Fitting a minibinder to a cyanobacterial phasin domain

The surface we'll be looking at belongs to a phasin domain-containing protein from Cyanobacteriota. It takes in a long helical stretch of aromatic, small and polar side chains, the loop that follows it, and part of a neighbouring helix. Every structure and binding effect I describe was computed, and none was measured.

Here is the target: MNQGPETPQEQAPIQVSDRTDRLVEQNMPEATEQARAETKNLIETVTRKAQSEAQKAGELALDNYLEAIRRTRQEIESAELFDPDRIEQSFQLLQQDAQQNWESLVQEFNEFGDRLNEAARAAWDALTQPRSGS

And here is the starting binder, 73 residues long: SNLLESMTKEEKEKPIKELEEIRKYLIGILRMLKYLEKTGEGLSEEKKKRIKKLIKNREGNIEWIEERIKELQ

The predicted pose of the binder on its target:
């Protein structure tokens, strides 16, 4: 069984960001803790997938990101891994957040880019570091 | 000597691929920042300066990676 090309193992965030945590806590105060946790995981997964898809289109602009969100929703619905009500709630929050807070979201994407650049420099240092006993 | 100097052409293929993937991501971020700079009519002058700084920094990151890939080839 392919877990589908859309499994979160290689492309999903390892943990929920502070931004996603606050978004869900602020907008779902009456939900159970389990419902909020599931929503946080779904939003984080979709956010990273949509960001990656929008970048492949050449520009990570709001319209491209929103389109990537719509495509990702279709994939998630077809996989039948999540409660339809959870999907609906998660995507309403995600789309509203992107439209209202795009600049803040862009800053988060840029911070991930900083970490990738640091990883590239670290990898290069490892290849070029002298192997003396120092 | 270092590990790079002892690597075969085949052994270099993996680090080249990894650097190319990071390069592509950073190019995407760069295009995002340039798009925001062009279309951000509500941005304060302070924020516009920050975006220009980020653009310059990202361009440098990309150039650095491109030079490293050339050294592996």
């Amino acid at each position: 069984m392919n877990q589908g090309p859309e499994t979160p193992q290689e492309q999903a965030p390892i943990q929920v960001s502070d931004r996603t945590d606050r978004l869900v806590e602020q907008n779902m105060p009456e939900a159970t803790e389990q419902a909020r946790a599931e929503t946080k995981n779904l939003i984080e997964t979709v956010t990273r997938k949509a960001q990656s898809e929008a970048q492949k289109a050449g520009e990570l602009a709001l319209d491209n990101y929103l389109e990537a969100i719509r495509r990702t929703r279709q994939e998630i619905e077809s996989a039948e891994l999540f409660d339809p009500d959870r999907i609906e709630q998660s995507f309403q929050l995600l789309q509203q957040d992107a439209q209202q807070n795009w600049e803040s979201l862009v800053q988060e994407f840029n911070e991930f880019g900083d970490r990738l650049n640091e990883a590239a420099r670290a990898a290069w240092d490892a290849l070029t570091q002298p192997r003396s006993g120092s | 000597s270092n590990l790079l100097e002892s690597m075969t052409k085949e052994e270099k293929e993996k680090p080249i691929k990894e650097l190319e993937e990071i390069r592509k991501y950073l190019i995407g971020i760069l295009r995002m920042l340039k798009y925001l700079e062009k279309t951000g009519e509500g941005l304060s002058e302070e924020k516009k300066k920050r975006i220009k700084k980020l653009i310059k920094n990202r361009e440098g990151n990309i150039e650095w990676i491109e030079e490293r890939i050339k050294e592996l080839q």

The binder's opening loop paired its backbone with target Leu127. Its first helix lay along target Phe109, Leu116 and Ala120, and its second ran past target Asn110 and Asp114 to Trp124. Each round edited the best design so far, which I'll call the parent.

In round one, the binder bearing R58L+W64K was predicted to engage the target far less tightly than the parent. On the second helix, Arg58 had hydrogen-bonded to target Asn110 and formed a salt bridge with Asp114, while Trp64 covered target Ala120, Arg121 and Trp124. The variant could not be placed reliably. Leucine cannot make those polar bonds and lysine lacks a broad ring, so either edit might have been responsible.

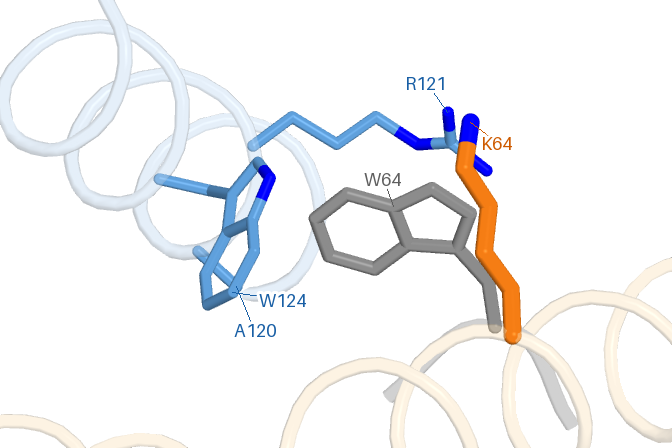
W64K is laid onto the parent's pose, with the old side chain gray, the new one orange, and target Ala120, Arg121 and Trp124 blue. Here and below, any dashes link polar atoms that lie close in one sampled model; the text follows the consensus of the predictions, so the two can differ.

Round two tried G28I+R68L, which basically pushed predicted binding downward. Gly28, in the first helix, had grazed target Gln55, and Arg68, in the second, had rested on target Trp124. No dependable bound arrangement emerged, so crowding at the first site and a poorer fit at the second remained guesses.

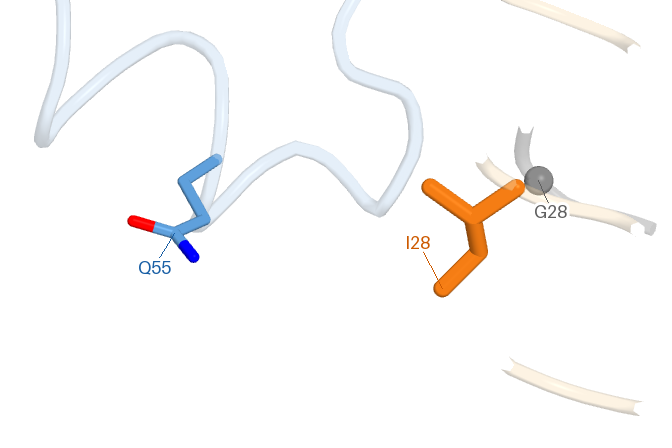
G28I is shown beside target Gln55.

For K47N+R68Q, in round three, the computed change in binding was a decrease. Lys47, on the second helix, had formed a salt bridge with target Glu103, which the shorter, neutral asparagine scarcely reached. Gln68 stayed on target Trp124 and added a hydrogen bond, and binder Leu54 met target Asn110. Those gains apparently did not make up for removing two long, positive side chains.

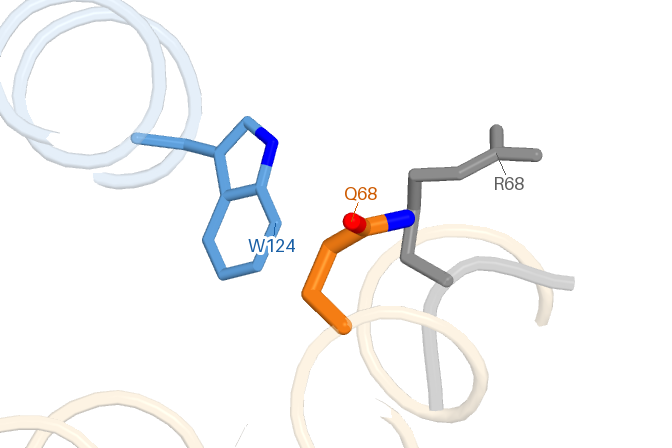
R68Q is shown with target Trp124.

The predicted consequence of S1P+L19E, in round four, was greatly weakened binding. Ser1, at the binder's tip, had only brushed target Pro130 and Arg131, whereas Leu19 in the first helix sat against target Ala120. The variant found no convincing position. I suspect the charge placed beside that nonpolar alanine, though the edits were not separated.

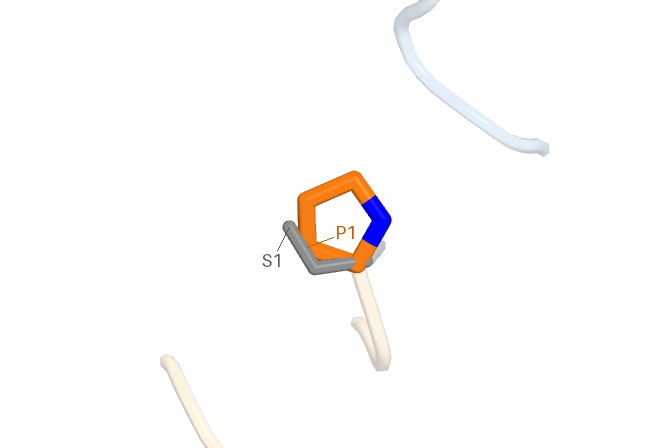
S1P is laid onto the parent's pose, with no target residue near enough to draw.

If given W64F, as in round five, the binder was expected to bind worse. Phenylalanine kept an aromatic ring where tryptophan had spanned target Ala120, Arg121 and Trp124, yet the binder's placement became uncertain. This single edit suggested that the patch suited the larger indole ring in particular.

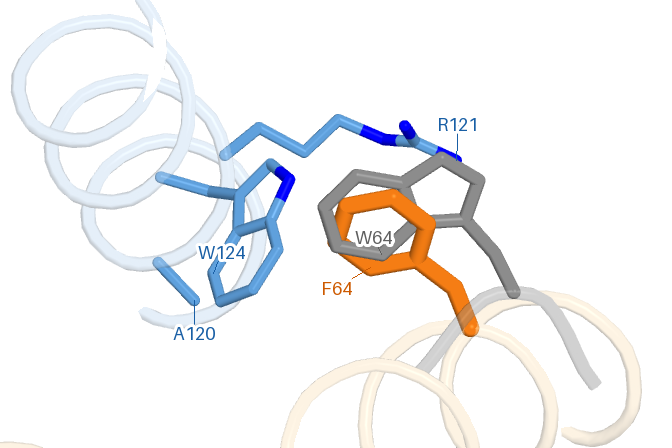
W64F appears with target Ala120, Arg121 and Trp124.

With I22T+R58K, in round six, predicted affinity increased, and this design became the parent. In the first helix, Ile22 had touched target Leu116 and Ala120, and the smaller threonine kept only Leu116. Lys58 preserved arginine's hydrogen bond to target Asn110 and salt bridge to Asp114, while binder Asn61 gained a hydrogen bond to target Asn117. The helices may have settled more comfortably, but neither edit could be credited alone.

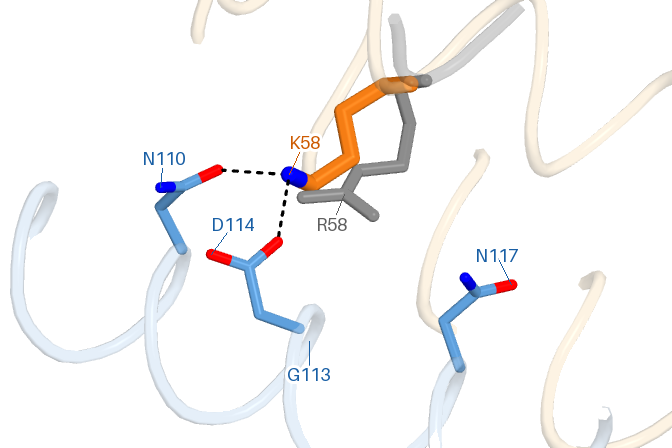
R58K appears with target Asn110, Gly113, Asp114 and Asn117.

In round seven, the binder bearing I29P engaged the target more tightly in the model, and it became the parent. Ile29 had leaned on target Phe109 and Asn110, and proline retained Asn110. A turn away, binder Tyr25 left target Gly113 for Ser52 and traded a hydrogen bond to the backbone of target Phe109 for one to that of Arg48. Binder Thr22 reached target Asn117, although binder Lys47 lost its salt bridge. Proline usually strains a helix, but here its compact ring, or a small bend, may have seated the neighbours better.

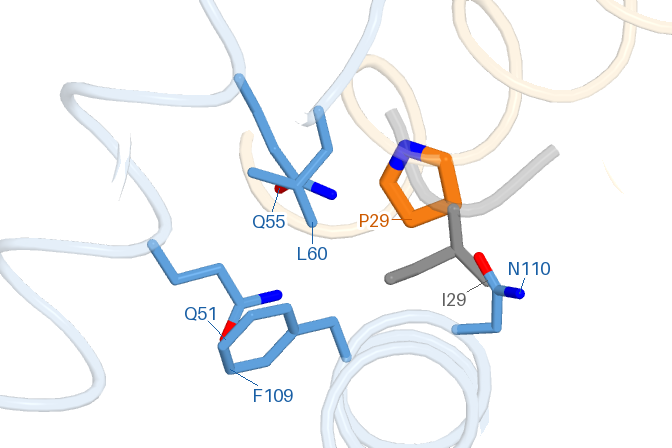
I29P is shown among target Gln51, Gln55, Leu60, Phe109 and Asn110.

Round eight's L26M pushed modelled binding downward. Leucine and methionine both lay against target Gly113 and Asn117, while farther off, binder Met7 lost touch with target Leu127. The local contacts didn't explain the decline.

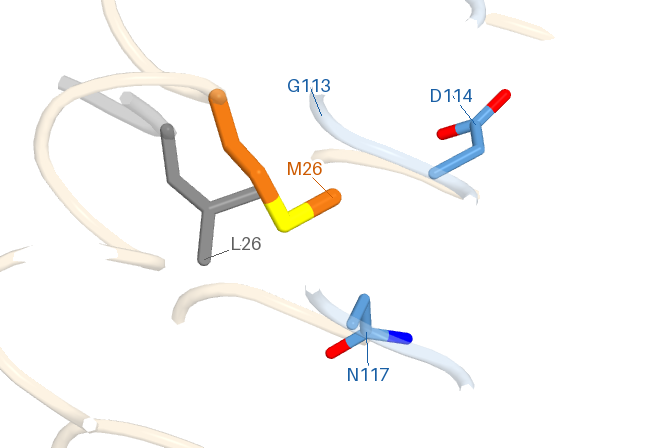
L26M is shown with target Gly113, Asp114 and Asn117.

For Y25S+L26I, in round nine, the predicted change was a large decrease in binding. Tyr25 had bridged two target helices, touching Arg48, Gln51 and Ser52 on one and Phe112 and Leu116 on the other, while binder Leu26 covered target Gly113 and Asn117. No trustworthy complex resulted. Serine is much too short for that bridge, and isoleucine's branching near the backbone may have added to the trouble.

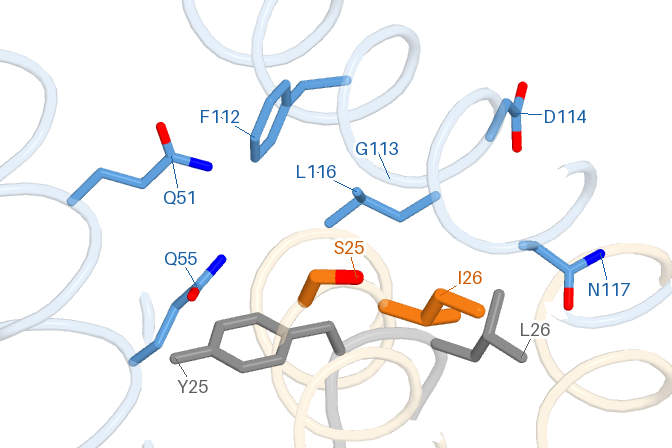
Y25S+L26I appears with target Gln51, Gln55, Phe112, Gly113, Leu116 and Asn117.

The computed consequence of E21P, in round ten, was much weaker binding. Glu21 had made only glancing contact with target Leu116, yet the variant had no clear way to sit. This proline probably disturbed the first helix, just a turn before binder Tyr25.

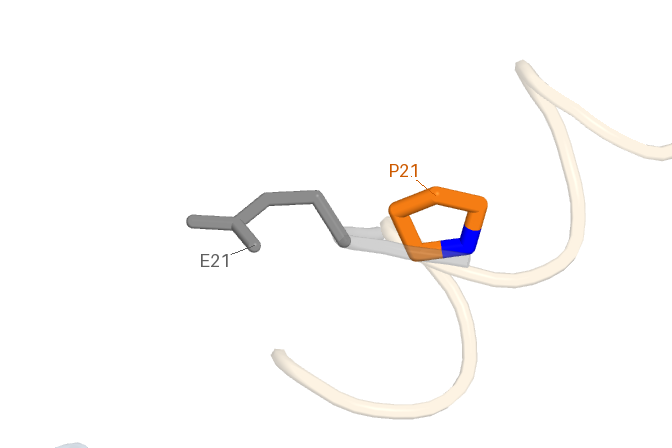
E21P is shown with no target residue close enough to include.

Given L3K+P29L in round eleven, the binder was expected to bind far worse. Leu3 had nestled against target Leu127 and Arg131, whereas lysine touched Thr128 instead. The binder shifted, and its residues 3 and 4 both lost their backbone hydrogen bonds to target Leu127. Leu29 added contact with target Phe109, and binder Tyr25 regained its older links to target Phe109 and Gly113. The loosened loop and the lost proline could both have mattered.

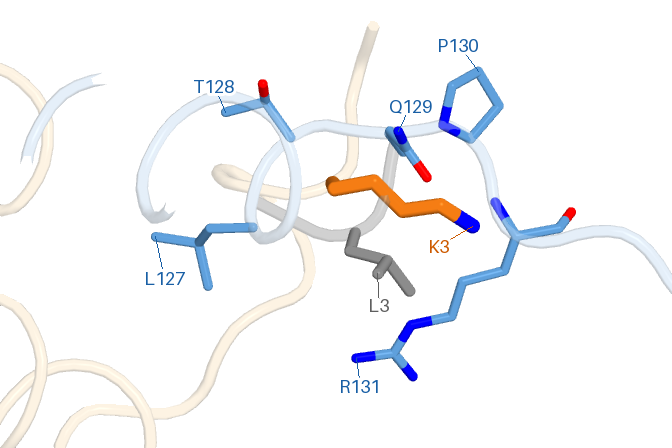
L3K is shown beside target Leu127 through Arg131, with the parent laid onto the new pose.

With K24L+L36E, in round twelve, predicted affinity rose, and both first-helix edits passed into the new parent. Lys24 had touched target Ser52. Leucine kept that contact, added target Lys56 and made a backbone hydrogen bond to Gln55. Removing a positive charge near a target lysine plausibly helped. Position 36 had no lasting target contact before or after, but an indirect contribution could not be excluded.

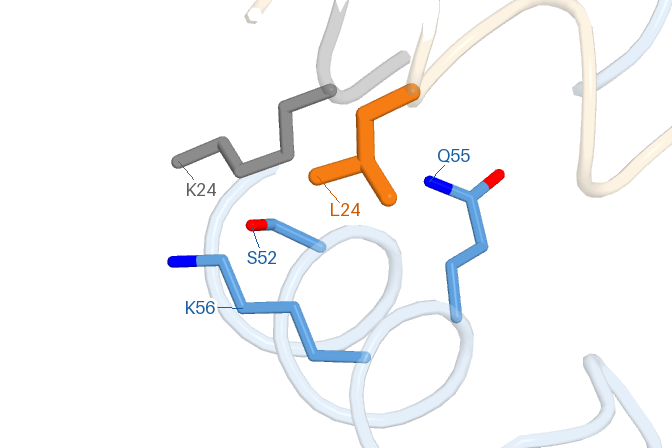
K24L appears with target Ser52, Gln55 and Lys56.

In round thirteen, the binder bearing R31K+E71K was predicted to hold about as tightly as the parent, which was kept. Arg31, in the first helix, had hydrogen-bonded to the backbone of target Gly58, which lysine merely skimmed. Position 71, late in the second helix, stayed on target Trp124 despite its reversed charge. Neither that bond nor that charge seemed decisive.

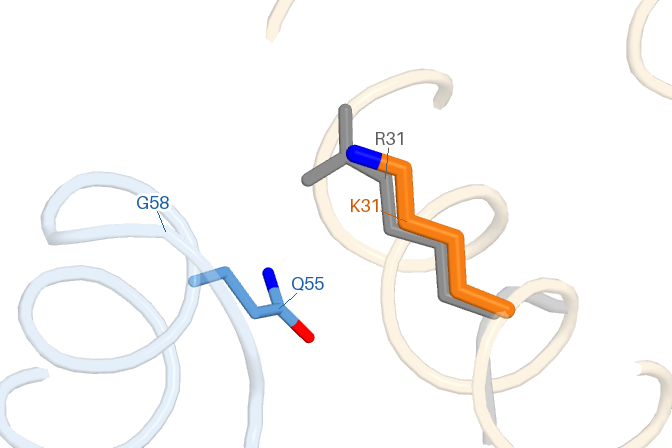
R31K is shown with target Gln55 and Gly58.

Round fourteen's E71F basically moved predicted binding nowhere, so the parent stood. Phenylalanine rested on target Trp124, as glutamate had. With acidic, basic and aromatic side chains faring alike, this looked like an undemanding edge of the interface.

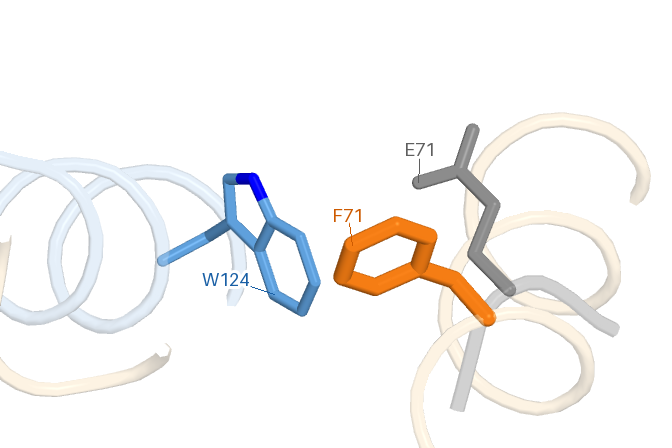
E71F is shown beside target Trp124.

For L4F+I65P, in round fifteen, the modelled change in binding was a decrease. In the loop, Phe4 kept leucine's contacts with target Trp124 and Leu127, including the backbone bond, but lost Thr128. Position 65 hardly met target Asn117 in either form, yet binder Asn61 lost its hydrogen bonds to target Asn117 and Arg121. Proline may have distorted the second helix, though the loop edit could have shared the blame.

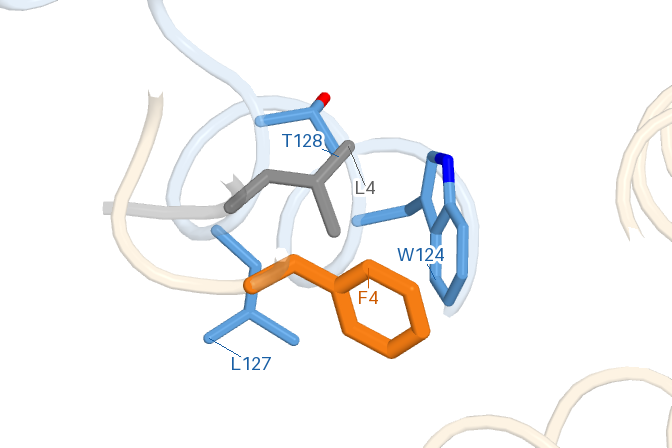
L4F appears with target Trp124, Leu127 and Thr128.

The predicted consequence of L24H+L26R, in round sixteen, was roughly preserved binding, and the parent stayed. Both residues kept the leucines' contacts. His24 added a hydrogen bond to target Ser52, and Arg26 added a salt bridge to target Asp114 and a hydrogen bond to Asn117. However, binder Lys58 and Asn61 lost their hydrogen bonds to target Asn110 and Asn117, respectively, so gains and losses may have cancelled.

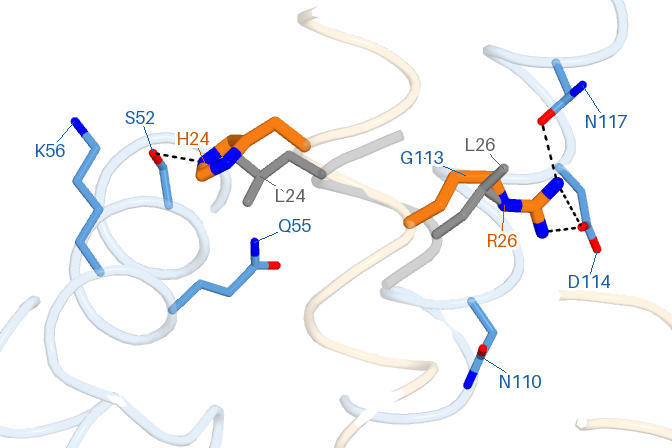
L24H+L26R is shown with target Ser52, Gln55, Lys56, Asn110, Asp114 and Asn117.

Given P29I+E71D in round seventeen, the binder was expected to bind far worse. In this parent Pro29 touched target Phe109 and Asn110, and isoleucine kept only Phe109. Binder Tyr25 again bonded to that residue's backbone, while binder Thr22 and Leu24 lost target Asn117 and Ser52, respectively. Asp71 remained on target Trp124. Earlier rounds pointed toward the lost proline, although aspartate was never tested alone.

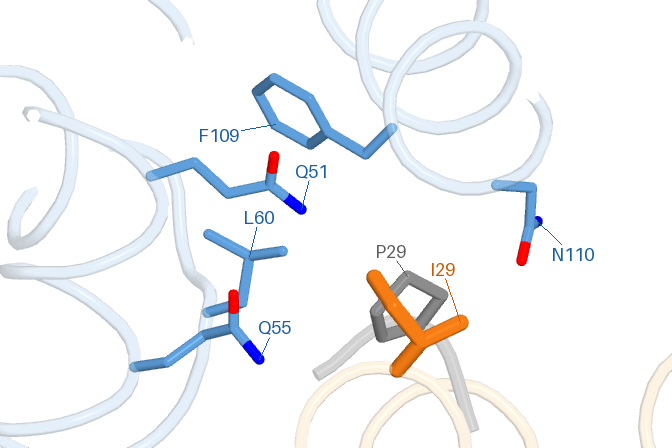
P29I is shown among target Gln51, Gln55, Leu60, Phe109 and Asn110.

The best design overall was therefore the one from round twelve, carrying I22T+K24L+I29P+L36E+R58K. It was predicted to bind far better than the start, with a confidently modelled interface.

Here is its sequence: SNLLESMTKEEKEKPIKELEETRLYLIGPLRMLKYEEKTGEGLSEEKKKRIKKLIKNKEGNIEWIEERIKELQ

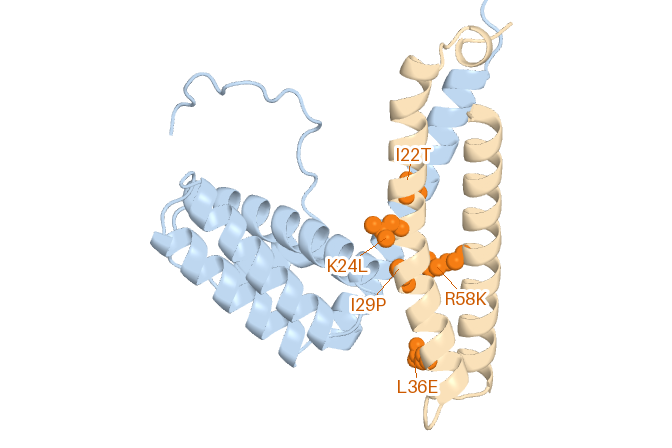
The final complex shows the target in pale blue and the binder in pale orange, with side chains changed from the start as orange spheres.

So what did this target want? On the binder's first helix, the predictions favored Tyr25 bridging the two target helices, proline over a bulkier aliphatic residue at 29, and leucine over methionine at 26. Small Thr22 and uncharged Leu24 belonged to the favored design, though each arrived with another edit. On the second helix, the predictions favored a positive residue at 58 facing target Asp114, hydrogen bonding from Asn61, and a full tryptophan at 64 beside target Trp124. In the loop, they favored leucines at 3 and 4, with their backbone paired to target Leu127.

Binder positions 31 and 71 allowed some variety, and extra polar bonds did not automatically help. With the caution that several came from paired edits, the changes the predictions argued against were shrinking the aromatic anchors, putting charge at 3 or 19, and placing proline at 21 or 65.